The starting design was a 118-residue nanobody (VHH) directed against a bacterial methylated-DNA--[protein]-cysteine S-methyltransferase, a DNA repair protein.

Target sequence: MDSNKPFNQQCYDLLRQIPKGKVVTYADIAHRLGGKAYQAVGNAMANNPDVIIVPCHRVVNSNGAIGKYALGTEKKITLLQEEGVELDTDKGKVLNLDKQRHTFL

Starting binder: EVQLVESGGGLVQPGRSLTLSCAASGFISSTDVMGWYRQAPGKQRELVAAITRDVTYYADSVKGRFTISRDNAKNSIYLQMNSLRPEDTALYYCARHSWDGNPTNDVWGQGTQVTVSS

This is the structural model for those sequences.
């Protein structure tokens, strides 16, 4: 982890490690970066210059809620389903979050 | 091993149209993300458009003017560029981003020059 990088770039480098078919939470990213605030991680997601390629759509809330996305929640759902993530689309949640969760190591 | 070759660039007057093509010489998975990027002199390379199986993305600067499309049978990606402006002048690259998200597995073309000038 290069702590001299801008914070947003540190987030984007972590995002690129999340494989298709897996998700992480905002807290997972914050913990991996040393426990930085969830709001700073959320701001990094909102400012993503390489939408889809840097996969901020794979970041969800800790309760499994899919949450907001730069291209809207419907496109986030479409991308996650395209990648094989199992969702409850009526409730806007990832099914069985822990089964589909990526661990940063 | 995949190779990407862009074509269709050229010199055009403002307000005109061009279609860029990106032909792939190897296997492209339907789950790969394809992108068009551009780099103007002295600037960083920027994402212009991206396409997945079911989703497209456009940078704000080109939204409504550019259209990305994919023809899986021809193993090709296109960028239709309408209402071209001088600020669209750049070297345009096609990229394949692998499904695993690892940047070292991304493939880039050599680029095709677009120049928009009177």
């Amino acid at each position: 982890m290069d702590s001299n990088k801008p914070f947003n770039q540190q987030c984007y480098d972590l995002l690129r490690q999340i494989p298709k078919g897996k998700v992480v939470t905002y807290a997972d990213i914050a913990h991996r970066l040393g426990g930085k605030a969830y709001q700073a991680v959320g701001n990094a997601m909102a400012n993503n210059p390489d939408v889809i390629i840097v996969p901020c759509h794979r970041v969800v809330n800790s309760n499994g809620a899919i949450g907001k996305y730069a291209l809207g929640t419907e496109k986030k759902i479409t991308l996650l389903q395209e990648e094989g993530v199992e969702l409850d689309t009526d409730k806007g949640k990832v099914l069985n979050l822990d089964k589909q969760r990526h661990t940063f190591l | 091993e995949v190779q990407l070759v862009e074509s269709g660039g050229g010199l055009v007057q403002p307000g005109r149209s061009l279609t860029l093509s990106c032909a792939a010489s190897g296997f492209i998975s339907s789950t790969d993300v394809m992108g068009w990027y551009r780099q103007a002199p002295g600037k960083q390379r920027e994402l212009v458009a991206a396409i997945t199986r079911d989703v497209t993305y456009y940078a704000d600067s080109v939204k409504g003017r550019f259209t990305i499309s994919r023809d899986n049978a021809k193993n090709s990606i296109y960028l239709q560029m309408n209402s071209l402006r001088p600020e669209d002048t750049a070297l345009y690259y096609c990229a394949r981003h692998s499904w695993d998200g690892n940047p070292t597995n991304d493939v880039w073309g050599q680029g095709t020059q677009v120049t928009v000038s009177s």

Numbering runs sequentially along each chain, not by an antibody scheme. Binder Val33, Leu47, Tyr57 and His97 gathered around a target loop spanning Asp50, Val51, Ile52 and Ile53. The binder's CDR2 loop lay against the target helix carrying Thr78, Leu79 and Glu82, while CDR1 reached target Lys20 and CDR3 met both Lys20 and Arg16.

Nothing was measured experimentally; all structures and binding effects are computational predictions. At each step, a script mutated the best binder so far, called the parent.

## Step 1: CDR1 and CDR2

Thr31Glu, Thr52Asn, Asp54Arg and Tyr57Arg came together. Thr31 had hydrogen-bonded to target Lys20, Thr52 and Asp54 to target Glu82, and Tyr57 had rested on target Val51 and Leu71. Introduced into the binder, the mutations gave a predicted affinity that was severely compromised. No reliable binding pose emerged, so the damage could not be traced to one contact.

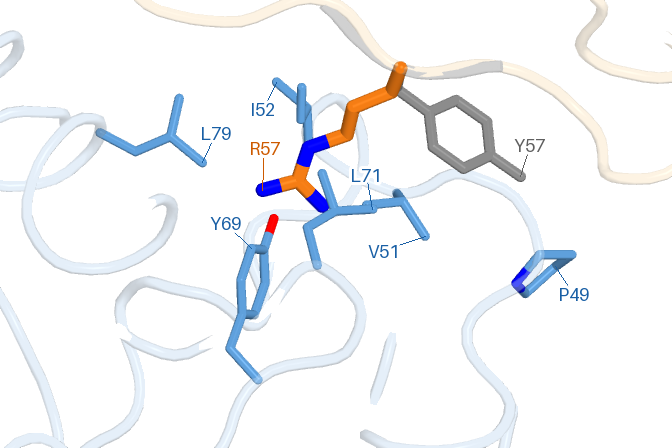
Tyr57Arg, overlaid on the parent's pose near target Val51 and Leu71, with the old side chain gray, the new one orange and target residues blue. The close-ups each come from a single predicted structure, whose polar contacts are dashed; the text goes by what most predictions agree on, which may be fewer bonds.

## Step 2: CDR2 and CDR3

Thr52His, His97Met, Trp99Tyr and Asn102Asp replaced residues touching target Glu82, Ile53, Lys20 and, faintly, Arg16, respectively. In this binder, they sharply reduced predicted binding. The variant could not be placed with confidence, perhaps because several contacts were disturbed at once.

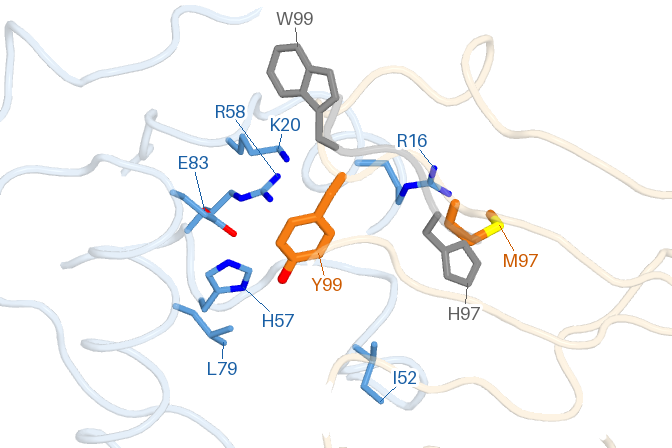
Trp99Tyr and His97Met, with target Arg16, Lys20, Ile52 and Arg58.

## Step 3: All three CDRs

The mutations were Asp32Asn, Val33Leu, Arg53Ser and Gly101Arg. Val33 had sat against target Ile52 and Ile53, and Arg53 against target Glu82; the other two made only glancing contact. The prediction was a large regression from the parent. The pose was uncertain, though leucine may have crowded the isoleucines.

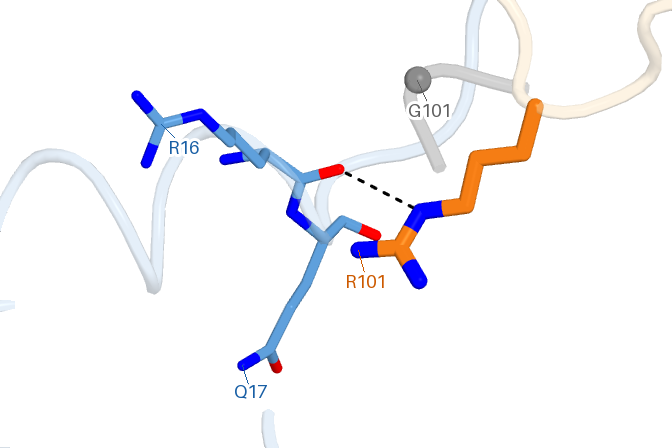
Gly101Arg, with target Arg16 and Gln17.

## Step 4: Positions 101 and 103

Gly101Asn and Pro103Leu altered a glycine that grazed target Arg16 and a proline that leaned on it. They gave a modelled affinity that was roughly conserved, and the parent was kept. Neither new residue held a steady contact, while binder Trp99 gained packing on target Pro55 and binder Asp54 on target Glu82. The proline's contact therefore seemed dispensable or easily offset.

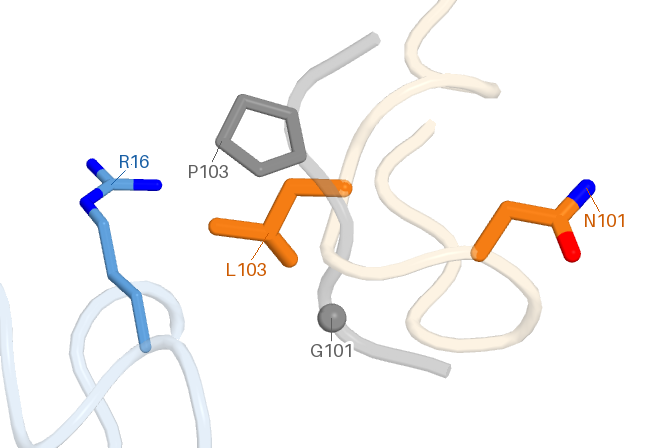
Gly101Asn and Pro103Leu near target Arg16, with the parent overlaid on the new pose.

## Step 5: Positions 31, 54 and 97

Thr31Gln, Asp54His and His97Leu changed two residues with backbone hydrogen bonds to target Lys20 and Glu82, and one lying on target Ile53. Together they greatly reduced computed binding. No dependable pose was available to explain why.

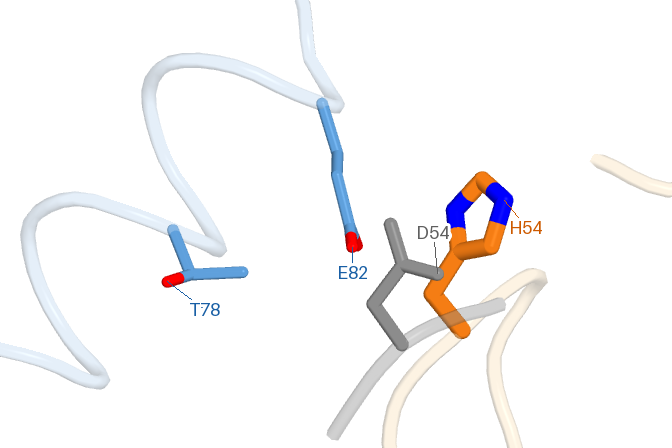
Asp54His, with target Thr78 and Glu82.

## Step 6: Positions 52 and 53

Thr52Ile and Arg53Glu replaced two hydrogen-bonding partners of target Glu82; Thr52 also touched target Ile52 and Leu79. The pair was predicted to fall far behind the parent, and no convincing pose was found. Isoleucine lacks threonine's hydroxyl, and glutamate could repel target Glu82, so either may have contributed.

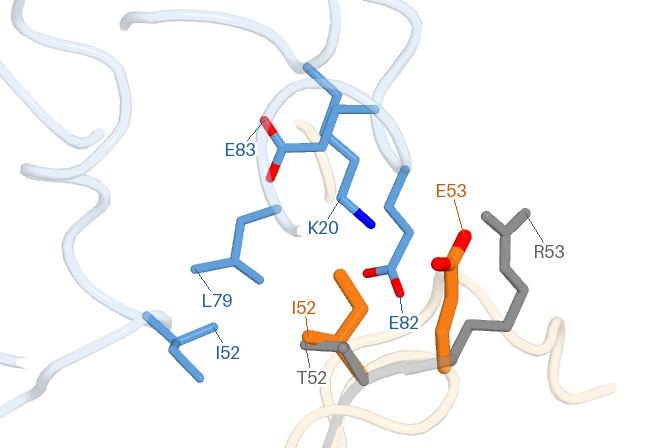
Thr52Ile and Arg53Glu, overlaid on the parent's pose near target Leu79 and Glu82.

## Step 7: Positions 102 and 104

Asn102Gly and Thr104Gly removed one side chain that brushed target Arg16 and another with no lasting contact. They gave an improved predicted affinity, and this variant became the parent. Contacts at both positions were unchanged and did not explain the gain. Glycine may have let CDR3 adopt a less strained shape.

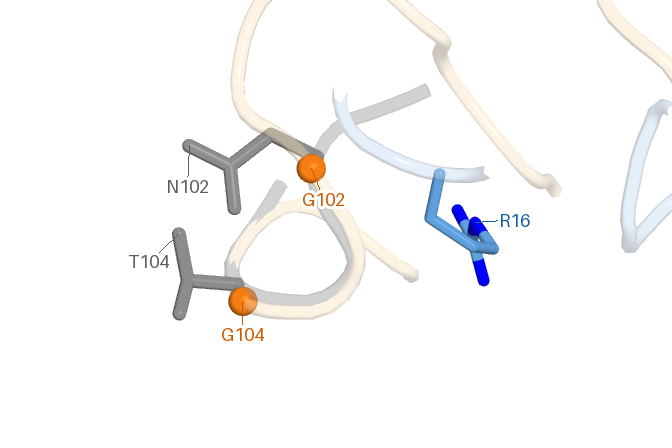
Asn102Gly and Thr104Gly, with target Arg16.

## Step 8: Across CDR2

Ala50Leu, Arg53Leu, Asp54Gly and Tyr57Ser were combined. Ala50 had skimmed target Ile53, Arg53 and Asp54 had adjoined target Glu82, and Tyr57 had covered target Val51 and Leu71. In this binder, the set strongly reduced expected binding. The pose was unresolved, but crowding at position 50 and loss of the tyrosine ring were plausible causes.

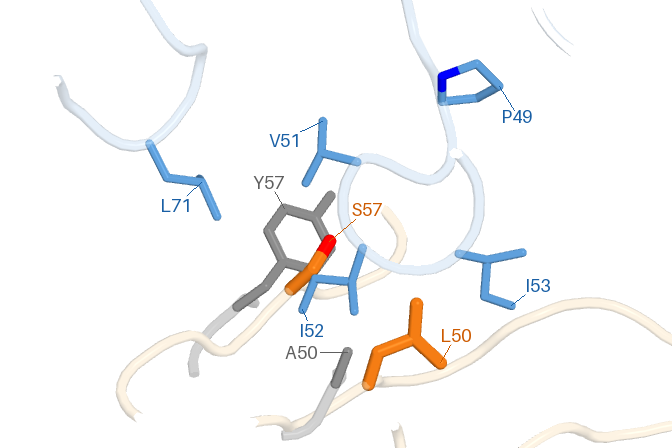
Tyr57Ser and Ala50Leu, with target Val51, Ile53 and Leu71.

## Step 9: Positions 33, 50, 97 and 102

Val33Trp, Ala50Met, His97Val and Gly102Gln changed three residues bordering target Ile53 and a glycine just reaching target Arg16. The computed result was a steep regression from the parent. Trp33, Met50 and Val97 all met target Ile52, Trp33 also reached target Leu79, and Gln102 had no stable partner. Binder Leu47 lost target Asp50 and Ile53, although polar contacts formed elsewhere. The added bulk probably shifted the binder on the target loop.

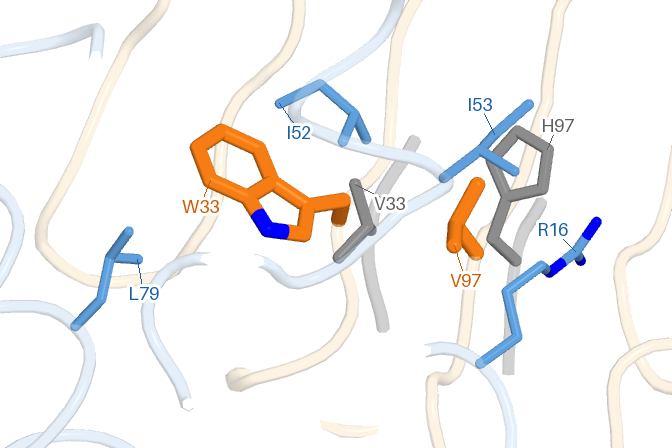
Val33Trp and His97Val, with target Ile52, Ile53 and Leu79.

## Step 10: Positions 54, 97 and 105

Asp54Gly, His97Arg and Asn105Asp replaced an acid near target Glu82, a ring on target Ile53 and a residue without a regular partner. They gave a predicted affinity that was badly compromised. No trustworthy pose emerged; arginine's charge may have been poorly suited to the hydrophobic isoleucine.

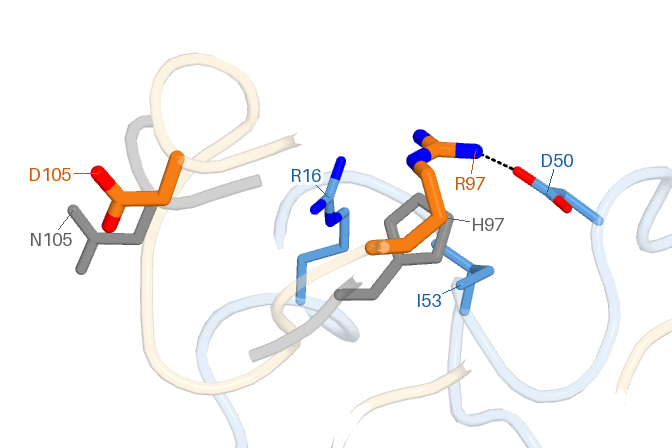
His97Arg and Asn105Asp, with target Arg16, Asp50 and Ile53.

## Step 11: Positions 30, 53 and 106

The mutations were Ser30Arg, Arg53His and Asp106Tyr. Ser30 had grazed target Glu82, Arg53 had bonded to it, and Asp106 had formed a salt bridge with target Arg16. The changes cut modelled binding sharply. Arg30 and His53 only brushed target Glu82, and Tyr106 lay on target Ile53. The new packing apparently could not make up for the lost polar contacts.

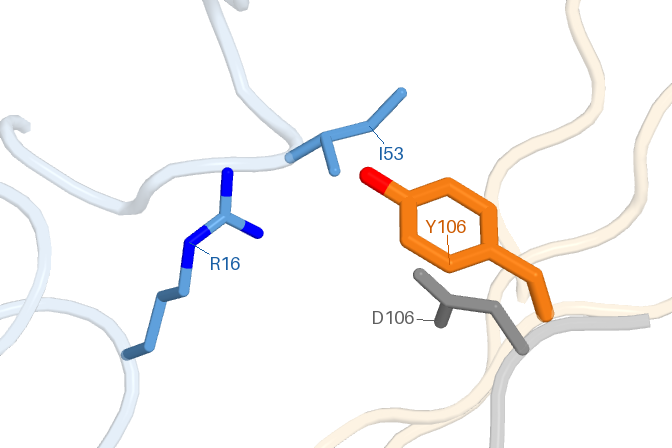
Asp106Tyr, with target Arg16 and Ile53.

## Step 12: Positions 54, 57, 99 and 105

Asp54Gly and Asn105Asp returned alongside Tyr57His and Trp99Phe. Asp54 had neighboured target Glu82, Tyr57 had touched target Val51 and Leu71, and Trp99 target Lys20 and Arg58. The prediction was a major regression from the parent. The binder's placement was doubtful, but the smaller rings may have covered too little surface.

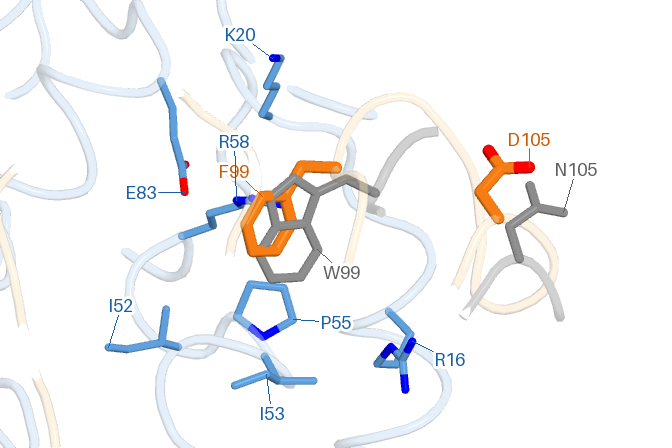
Trp99Phe and Asn105Asp, with target Arg16, Lys20, Pro55 and Arg58.

## Step 13: Positions 33, 54 and 57

Val33Gln, Asp54Lys and Tyr57Lys replaced the acid beside target Glu82 and two residues covering target Val51, Ile52 and Ile53. They gave a computed affinity that was greatly weakened, with no credible pose. Polar side chains likely matched this hydrophobic patch poorly.

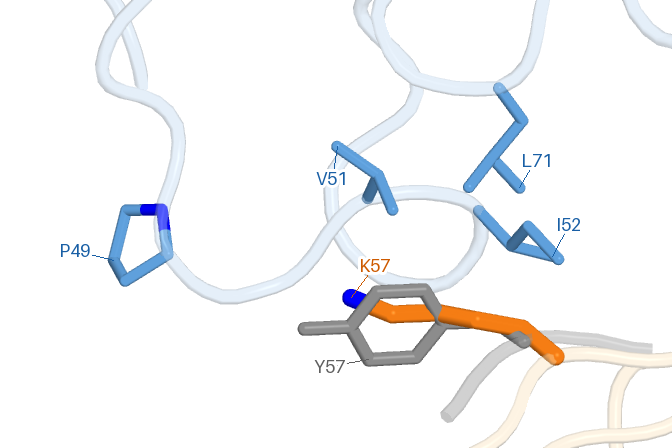
Tyr57Lys, with target Val51, Ile52 and Leu71.

## Step 14: Positions 53, 54 and 97

Arg53Ala, Asp54Lys and His97Phe changed two neighbours of target Glu82 and the ring on target Ile53. In this binder, they boosted predicted binding and were carried forward. Ala53 kept the backbone hydrogen bond to target Glu82, while Lys54 made another and lay along target Thr78. Phe97 stayed on target Ile53, and binder Tyr37 gained a hydrogen bond to target Asp50.

Relief of charge repulsion and a more hydrophobic ring may both have helped. Asp54Lys had also been present in step 13, so it was no guarantee of a gain.

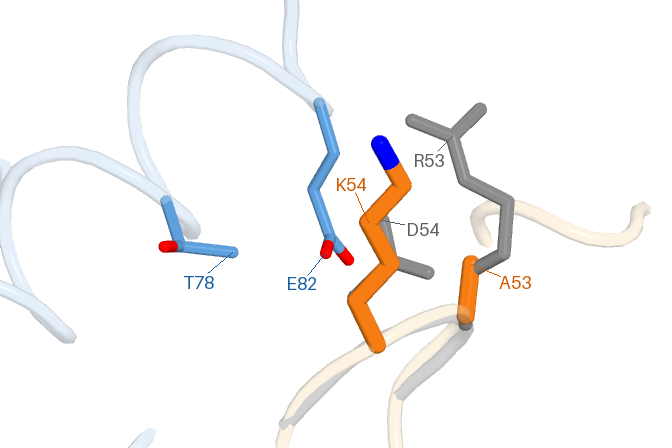
Asp54Lys and Arg53Ala, with target Thr78 and Glu82.

## Step 15: Positions 29, 33, 56 and 106

Ser29Asp, Val33Pro, Thr56Arg and Asp106Gln came together. Ser29 had lacked a steady partner, Val33 had rested on target Ile52 and Ile53, Thr56 had skimmed target Leu71 and Lys75, and Asp106 had paired with target Arg16. The result was a predicted improvement, and the variant became the parent.

Binder Asp29 and Asp32 both formed salt bridges with target Lys20. Pro33 kept both isoleucine contacts, now joined by binder Ala50, while Arg56 touched the target only lightly. Losses included the salt bridge to target Arg16 and binder Ala53's bond to target Glu82. The new charge pairing and snug packing may have outweighed them.

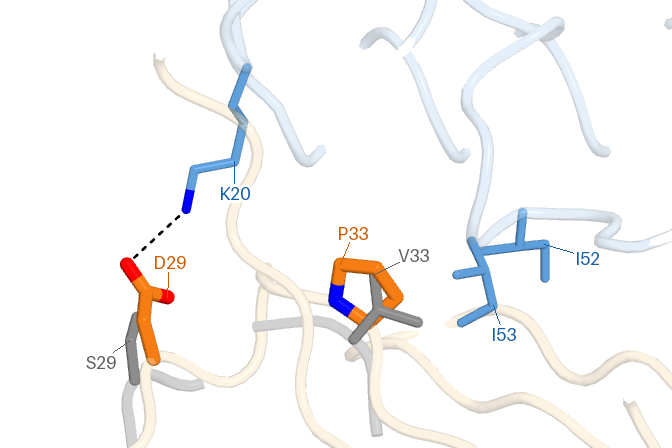
Val33Pro and Ser29Asp, with target Lys20, Ile52 and Ile53.

## Step 16: Positions 52 and 54

Thr52Lys and Lys54His replaced residues that hydrogen-bonded to target Glu82 and lay on target Leu79 and Thr78, respectively. They gave a lower predicted affinity, so the parent was kept. Lys52 formed a salt bridge with target Glu83 but came close to target Arg58. His54 bonded to target Glu82 without packing on Thr78, and binder Trp99 lost target Pro55. Repulsion and lost packing probably cost more than the bridge supplied.

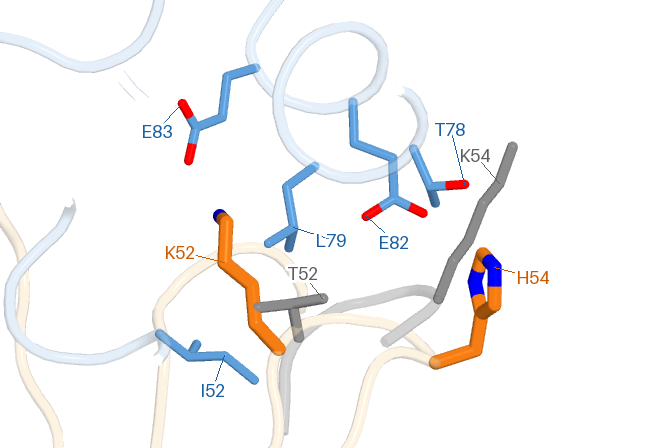
Thr52Lys and Lys54His, with target Thr78, Leu79, Glu82 and Glu83.

## The resulting design

The best design came from step 15, combined the mutations of steps 7, 14 and 15, and was predicted to be far better than the start.

Final binder: EVQLVESGGGLVQPGRSLTLSCAASGFIDSTDPMGWYRQAPGKQRELVAAITAKVRYYADSVKGRFTISRDNAKNSIYLQMNSLRPEDTALYYCARFSWDGGPGNQVWGQGTQVTVSS

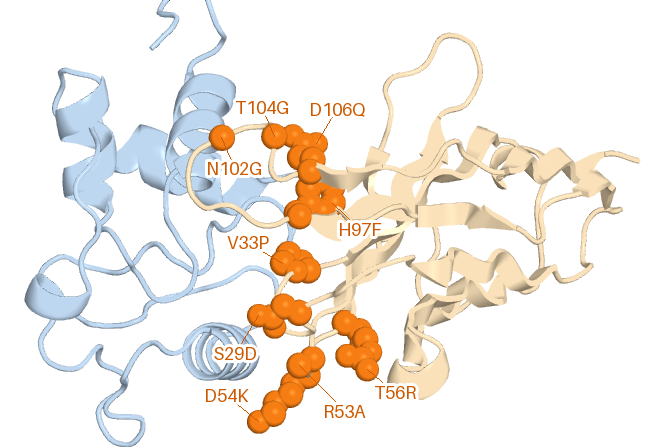
The final complex, with the target pale blue, the binder pale orange and side chains that differ from the start as orange spheres.

Because mutations always came in groups, preferences at single positions are inferences. The predictions favored close hydrophobic packing around target Val51, Ile52 and Ile53, with compact residues at binder positions 33 and 50, leucine at 47, and aromatic rings at 57 and 97. Binder Trp99 extended this surface to target Arg16 and Pro55.

Around that core, they favored acids at binder positions 29 and 32 for target Lys20, and hydrogen bonds from binder Thr31 to that lysine and from binder Tyr37 to target Asp50. Along the target helix bearing Glu82, the preferred binder residues were a small, hydrogen-bonding Thr52, a positive Lys54 and a hydrophobic Val55. Glycines at binder positions 102 and 104 seemed to help indirectly.

The predictions disfavored every combination that replaced binder Thr52 or Tyr57, put a longer side chain at 33 or 50, shrank Trp99, or removed the ring at 97.